Substitutions in a minibinder against a Bacteroidota protein

The target was the NADH:ubiquinone oxidoreductase intermediate-associated protein 30 domain-containing protein from Bacteroidota.

Target sequence: MNYLFGIIILTTLMNRQILFDFNKNADIQGWKIVDDAVMGGISSGSFKLSPDGHGVFEGAVSLENNGGFSLVRYPFDKMKTNKDSKIIIKLKGDGKKYQLRIKDNSSNYYWYISSFATSGDWQEIEIPLQDMYPSFRGRKMDLPNFSKNYIEEIAFLIGNKKAEKFKLIIDKIELN

Starting binder sequence: MTREQIKAFSMYLNDYVDQMFEFYGLPTGDDYDSMSDEDKAKADKIIERGLEIAAETVAREAQ

Backbone model:
């Protein structure tokens, strides 16, 4: 009686892919901090695996010397996408706003970006790729939102135009 | 473009934009929204010219 319903549920689960799972044995060597020091800033971030199996992105943002951000980025073997694709993240923030960033090609000059708020509690967020807009140097490019067939890099950024300490805890990242 | 050409394009674009932003005293971070309208106009022209130069350079090197 529920064969069609069961097929729909199974198909949904089969389309869900793990992009990164921060379990206790995760290898986070590929995650790289990029701070505004490349432009003379003094913001500082770190990325660590907690004993509980979480990726912890934390530090301090400074506006000194035309700075104002901290970023952590991760390139990976490309994953297929389509127009209905979304990134699903289980995370615990600190009430601050962050950006999710993706690239279809790690060498491209611009990121596709979407901002998200955090509650201070564990939450699951969903970011449709089609909502992600292209940006270069803080300027929205006059190009379509994400419509590519692959992604191969992801990043998180904090940059709210104020000096602040920050902490973002990430449990799992999936592509659906 | 090939992956090598995309990398070269990005490098040529960023090299030009960095030099011209420094020359005009423009913020070099992700600060576009914070710029005055006058500075945004300069940044826009620089970025558009940088895109042209990067594309022309990659095309020339492919021959």
């Amino acid at each position: 009686m529920n064969y069609l319903f069961g097929i729909i549920i199974l198909t949904t689960l089969m389309n869900r892919q793990i992009l990164f799972d921060f379990n206790k044995n995760a290898d986070i060597q590929g995650w790289k901090i990029v701070d505004d020091a490349v432009m003379g800033g003094i913001s500082s971030g770190s990325f660590k695996l907690s004993p509980d199996g979480h990726g912890v992105f934390e530090g301090a943002v400074s506006l000194e010397n035309n700075g104002g951000f901290s970023l952590v980025r991760y390139p990976f073997d490309k994953m297929k996408t389509n127009k209905d694709s979304k990134i699903i993240i289980k995370l615990k923030g600190d009430g601050k706003k962050y950006q999710l960033r993706i690239k279809d090609n790690s060498s491209n000059y611009y990121w596709y970006i979407s901002s998200f708020a955090t509650s201070g509690d564990w939450q699951e967020i969903e970011i449709p790729l089609q909502d992600m807009y292209p940006s270069f140097r803080g300027r929205k490019m006059d190009l379509p939102n994400f419509s590519k067939n692959y992604i191969e890099e992801i990043a998180f950024l904090i940059g709210n135009k104020k000096a602040e300490k920050f902490k973002l805890i990430i449990d799992k990242i999936e592509l659906n | 473009m090939t992956r090598e050409q995309i990398k070269a394009f990005s490098m040529y674009l960023n090299d030009y934009v960095d030099q011209m932003f420094e020359f005009y005293g423009l913020p070099t971070g992700d600060d576009y929204d914070s710029m005055s309208d006058e500075d945004k106009a300069k940044a826009d022209k620089i970025i558009e010219r940088g895109l042209e130069i990067a594309a022309e350079t990659v095309a020339r090197e492919a021959q």

All structures and outcomes here were computed predictions, with no measurements behind them.

The first step put asparagine in place of Ser36, a binder loop residue with no steady contact with the target. When this was modeled, the complex was greatly destabilized. The binder could no longer be placed with confidence. The contacts did not explain why, and the starting design was retained.

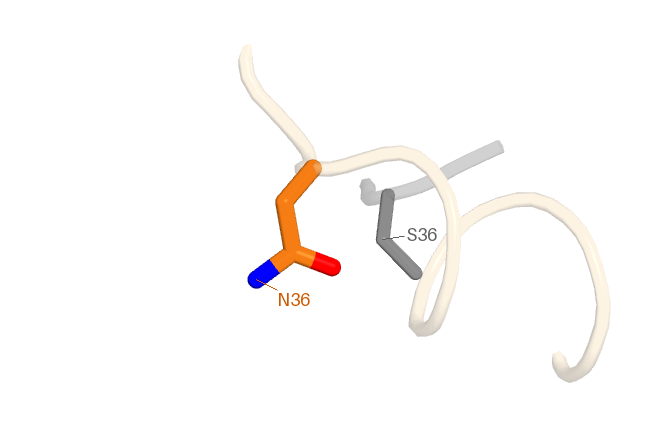
Asparagine (orange) in place of binder Ser36 (gray), with no target residue (otherwise blue) near enough to draw. Each close-up shows one of several predicted models, with close polar atoms joined by dashes; some don't hold up in repeat predictions, and the text doesn't count them.

Next came histidine in place of Arg3, which reached from the binder's first helix to make a hydrogen bond with target Asn105 and a salt bridge with target Glu152. Under this variant, interaction was predicted to be disfavoured relative to the start. Histidine kept the hydrogen bond but lost the salt bridge, and its shorter, stiffer side chain may have fitted this polar site less comfortably.

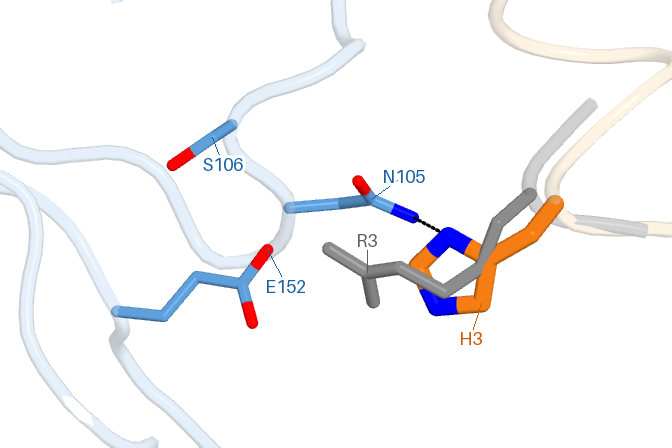
Histidine in place of binder Arg3, near target Asn105, Ser106 and Glu152.

The third step tried leucine in place of Asp30, a binder loop residue that formed a salt bridge with target Arg101, lay against target Arg137 and Gly138, and hydrogen-bonded to that glycine's backbone. According to the structural model, binding decreased sharply. No reliable pose emerged, plausibly because a hydrocarbon side chain could supply neither the charge nor the hydrogen bonding of a carboxylate.

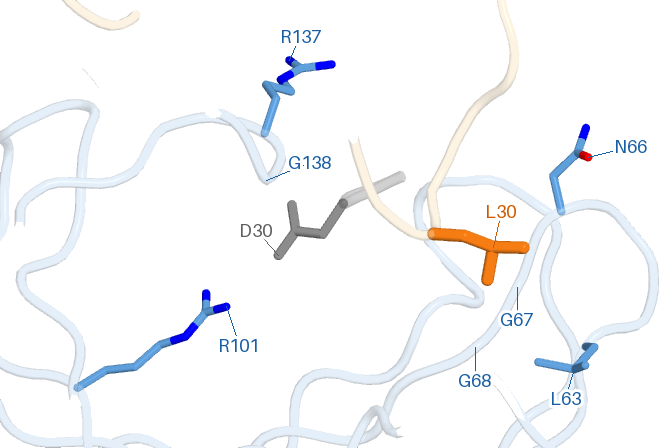
Leucine in place of binder Asp30, overlaid on the earlier pose near target Arg101, Arg137 and Gly138.

Tyrosine in place of Gly29 changed the neighbouring binder loop position, which only grazed target Met39 and Arg137. This was expected to weaken binding greatly. The binder's placement became uncertain. The loop may have lacked room for a ring, or needed the backbone angles that glycine adopts most easily.

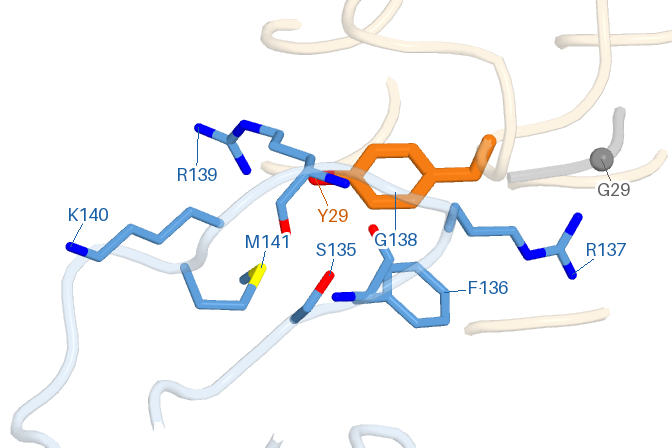
Tyrosine in place of binder Gly29, overlaid on the earlier pose beside target Ser135 through Met141.

The fifth step put alanine in place of Asp30, the binder's salt-bridge partner for target Arg101. After this substitution, the binder was predicted to bind far more loosely. It again had no dependable pose. Since a small and a large nonpolar residue fared alike, loss of the carboxylate seemed a better explanation than crowding.

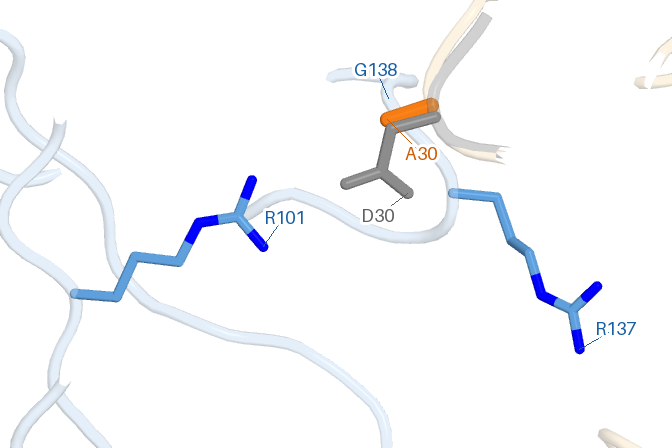
Alanine in place of binder Asp30, overlaid on the earlier pose with target Arg101, Arg137 and Gly138.

Phenylalanine in place of Tyr32 removed the hydroxyl from a binder loop residue resting on target Gly138 and Arg139. When it was modeled, the complex was strongly destabilized. No convincing arrangement was found. This suggested that the hydroxyl mattered, although the starting contacts showed no hydrogen bond from it to the target.

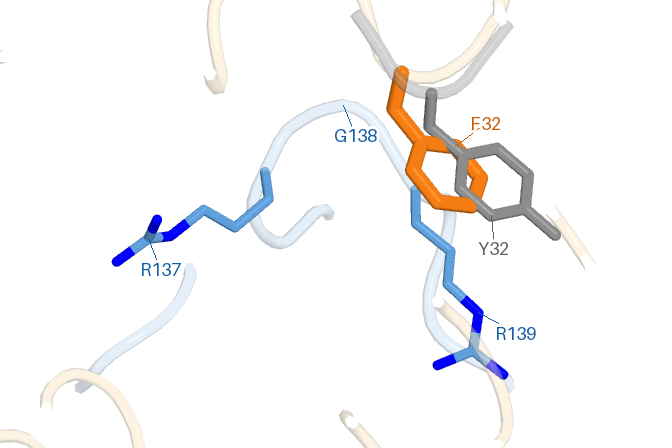
Phenylalanine in place of binder Tyr32, overlaid on the earlier pose with target Arg137, Gly138 and Arg139.

In the binder's second helix, glutamine was tried in place of Glu48, which formed a salt bridge with target Arg139. Under this variant, the computed interaction was heavily disfavoured. The pose was left unresolved. Glutamine has nearly the shape of glutamate but is neutral, so the negative charge was probably the important feature.

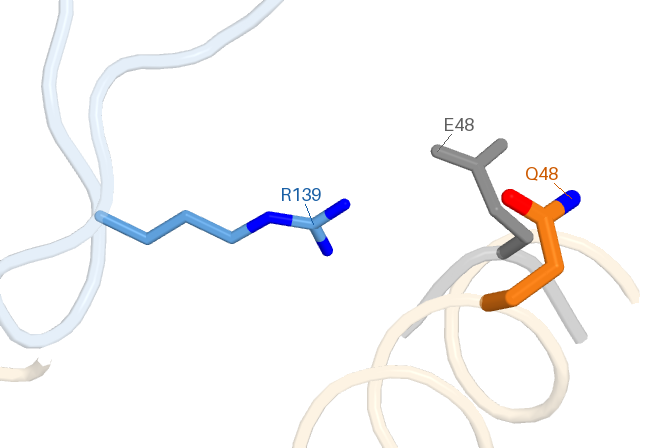
Glutamine in place of binder Glu48, beside target Arg139.

The eighth step, still on the starting design, put histidine in place of Tyr12, a residue of the binder's first helix with no lasting target contact. According to the model, binding increased, and this became the best design so far. His12 made no steady contact either, but binder Val17 now leaned on target Arg137. A small adjustment of the helix may have been responsible.

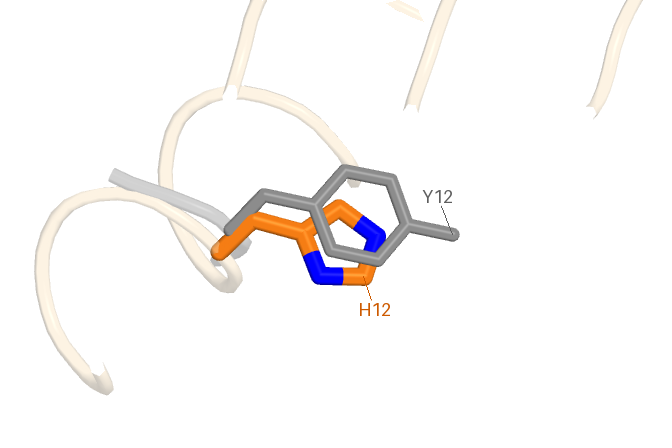
Histidine in place of binder Tyr12, with no target residue close enough to show.

With His12 carried forward, glycine was tried in place of Asp33, a binder loop residue that brushed target Gly138. This was expected to improve binding, and it was kept as well. Gly33 lightly touched target Gly138 and Lys161, while binder Ser10 lost its hydrogen bonds to the backbone of target Ser107 and Tyr109, and the binder's Val17 contact disappeared. These changes did not account for the gain, though glycine may have let the loop bend with less strain.

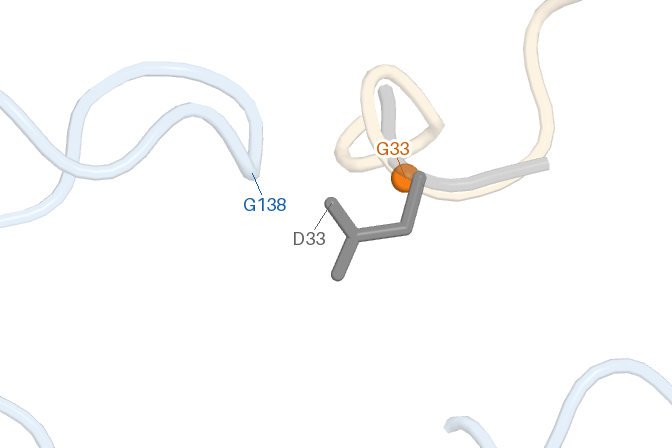
Glycine in place of binder Asp33, next to target Gly138.

The tenth step put alanine in place of Arg3, the binder's link to target Asn105 and Glu152. Afterwards, predicted binding was much looser than in the best design so far. Ala3 only grazed target Ser107, and a backbone hydrogen bond that had by then formed between binder Tyr32 and target Arg137 was lost. A methyl group presumably offered too little reach and polarity for this site.

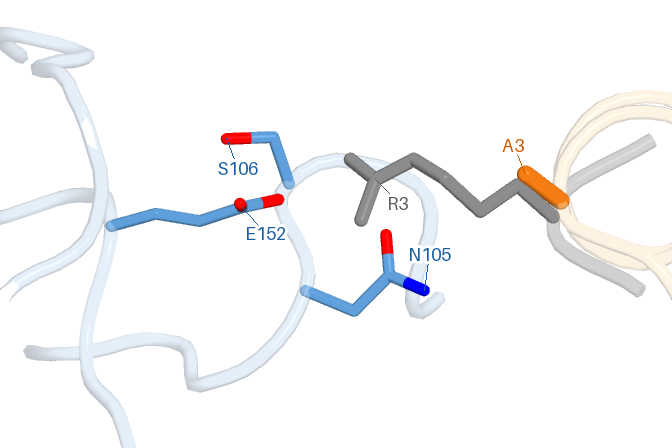
Alanine in place of binder Arg3, with target Asn105, Ser106 and Glu152.

Arginine in place of Asp31 reversed the charge of a binder loop residue in slight contact with target Asn66 and Arg137. When this was modeled, the complex was much less stable. The binder shifted, Arg31 found no steady partner, and binder Ser34 lost its contact with target Lys161. Repulsion from this positively charged part of the target was a plausible cause.

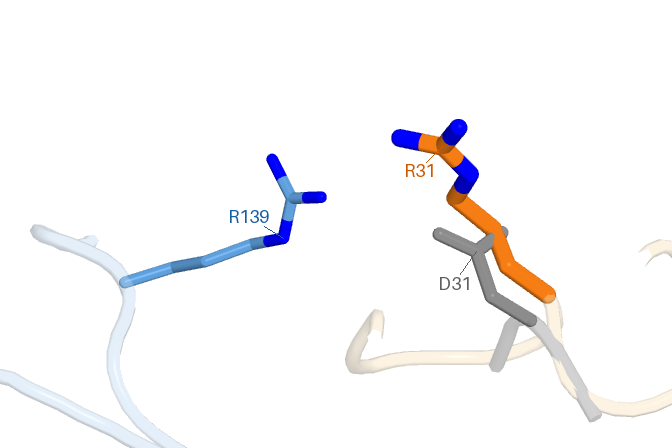
Arginine in place of binder Asp31, with target Arg139 and the old binder overlaid on the new pose.

The twelfth step tried glutamine in place of Phe23, in the binder's first helix and without steady target contact. Under this variant, interaction was predicted to be favoured, so Gln23 joined His12 and Gly33 in the best design so far. Glutamine did not engage the target either. The contacts left the gain unexplained, and any effect probably came through the binder's own fold.

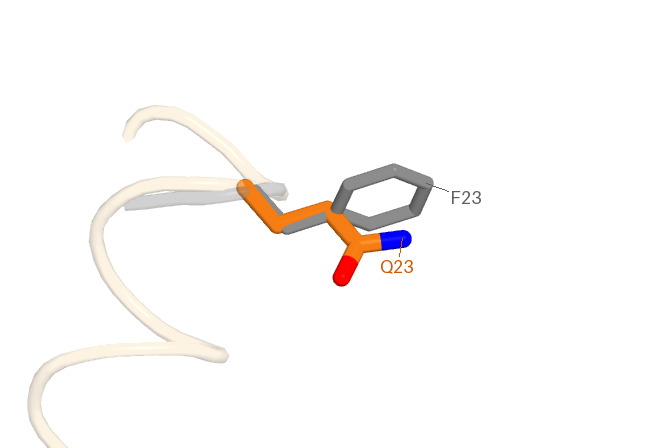
Glutamine in place of binder Phe23, with no target residue within drawing distance.

Arginine was then tried in place of Ser10, where the binder's first helix sat against target Tyr109. According to the structural model, binding fell steeply. The variant could not be positioned reliably. A long, charged side chain probably did not fit where the helix ran so close to the target loop.

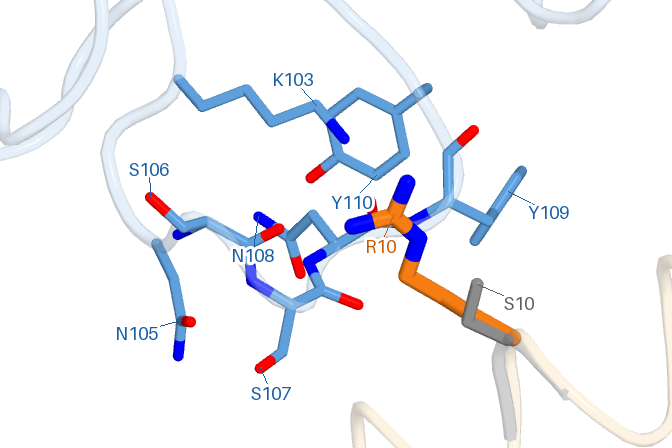
Arginine in place of binder Ser10, overlaid on the earlier pose near target Lys103 and Asn105 through Tyr110.

The next step put leucine in place of Tyr32, the binder residue that lay on target Gly138 and Arg139 and shared a backbone hydrogen bond with target Arg137. This was expected to weaken binding severely. Leu32 rested on target Arg137 and Gly138 without that bond, and binder Asp30 stopped packing against Arg137. New contacts did not compensate: binder Pro27 met target Asn66, and binder Asp30 and Asp44 gained backbone hydrogen bonds with target Gly138 and Arg139, respectively. Taken with the phenylalanine result, this suggested that neither hydrophobic bulk nor a bare ring could stand in for tyrosine.

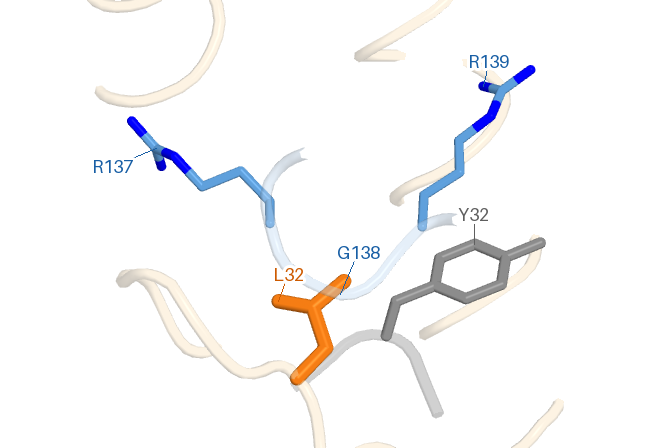
Leucine in place of binder Tyr32, beside target Arg137, Gly138 and Arg139.

Aspartate in place of Ile47 changed a residue of the binder's second helix that nestled against target Phe136 and Arg139. After this substitution, the binder was predicted to hold far more loosely. No trustworthy pose remained. Despite the nearby arginine, the position seemed to need nonpolar packing, as shielding a carboxylate from water is costly.

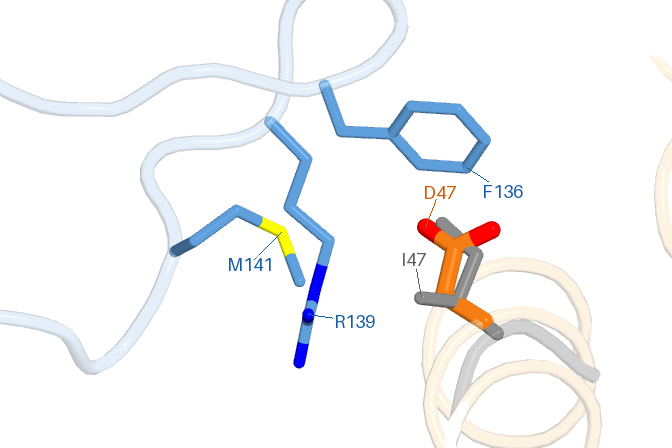
Aspartate in place of binder Ile47, overlaid on the earlier pose with target Phe136, Arg139 and Met141.

The sixteenth step put phenylalanine in place of Glu48, a binder acid paired with target Arg139. When it was modeled, the complex was greatly destabilized. Its geometry was uncertain, as with glutamine. Neither a polar amide nor an aromatic ring had replaced the acid, strengthening the inference that the salt bridge mattered.

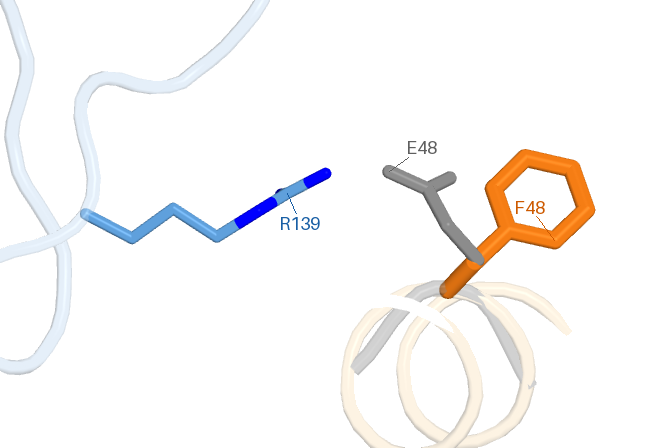
Phenylalanine in place of binder Glu48, overlaid on the earlier pose beside target Arg139.

Glutamine in place of Arg3 revisited the binder's contact with target Asn105 and Glu152. Under this variant, the predicted interaction was essentially unaffected, and arginine stayed. Gln3 hydrogen-bonded to target Asn105 and Ser107, while binder Ile6 lost contact with target Asn108. The salt bridge thus appeared dispensable when a flexible polar side chain found another hydrogen bond, which histidine and alanine had not done in the earlier designs.

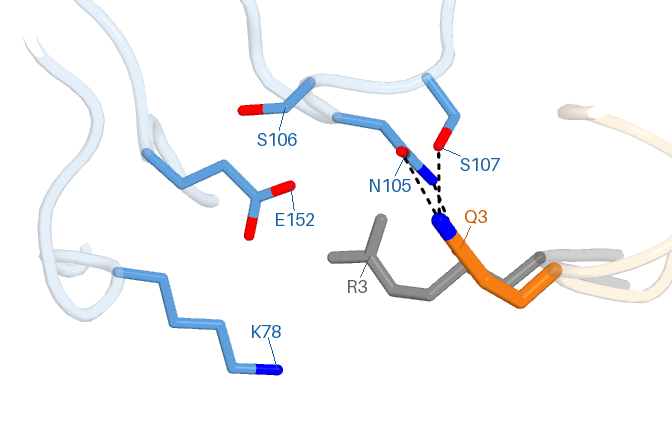
Glutamine in place of binder Arg3, near target Asn105, Ser107 and Glu152.

Tryptophan in place of Phe9 enlarged a ring on the binder's first helix that pressed against target Tyr109. According to the model, binding decreased, and phenylalanine was retained. Trp9 still met target Tyr109, and binder Ser10 regained its hydrogen bonds to the backbone of target Ser107 and Tyr109. The contacts did not explain the decline, although the larger ring may have fitted less well.

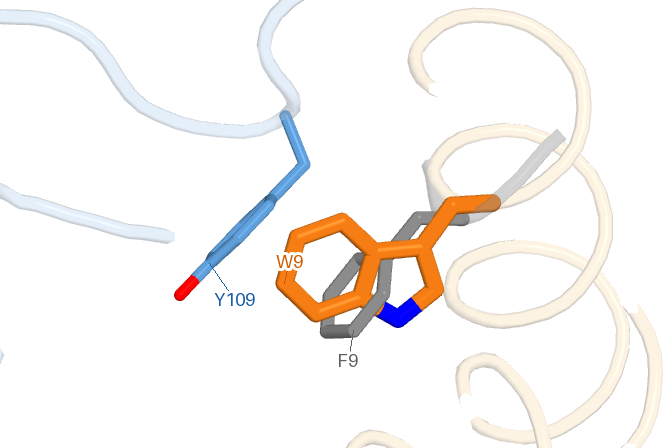
Tryptophan in place of binder Phe9, beside target Tyr109.

The best design overall carried histidine in place of Tyr12, glycine in place of Asp33 and glutamine in place of Phe23. It was predicted to bind far better than the start, with a confidently modeled interface.

Final binder sequence: MTREQIKAFSMHLNDYVDQMFEQYGLPTGDDYGSMSDEDKAKADKIIERGLEIAAETVAREAQ

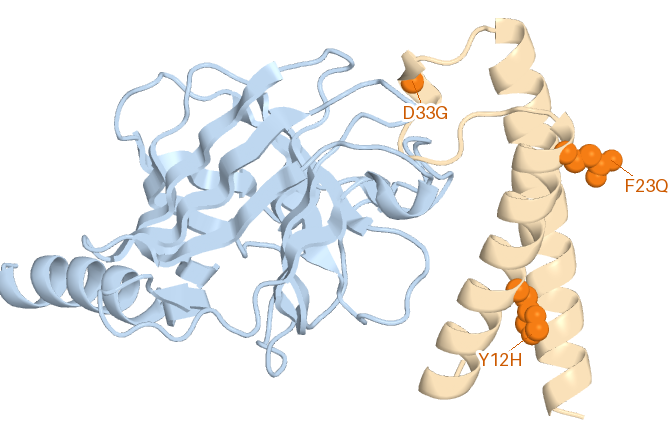
The whole final complex, with the target pale blue, the binder pale orange and the substituted side chains as orange spheres.

The predictions favoured a binder that met the target's arginines with acids: Asp30 for target Arg101 and Glu48 for target Arg139, supported by the untested binder Asp18 and Asp44 at target Arg137 and Arg139. Around target Tyr109 and Phe136, they favoured nonpolar packing from binder Phe9 and Ile47, alongside the untested Leu13 and Leu51, with a small residue at position 10. Binder position 3 suited a long, flexible hydrogen-bonding side chain, either arginine or glutamine, and the binder loop did best with tyrosine at 32 and glycine at 29 and 33.

The models argued against removing the binder's acids at 30 and 48, placing arginine at 10 or 31, putting an acid at 47, replacing Tyr32, or adding bulk at 9 or 29. The predicted gains all came from keeping the main contact residues and changing positions that touched the target lightly or not at all.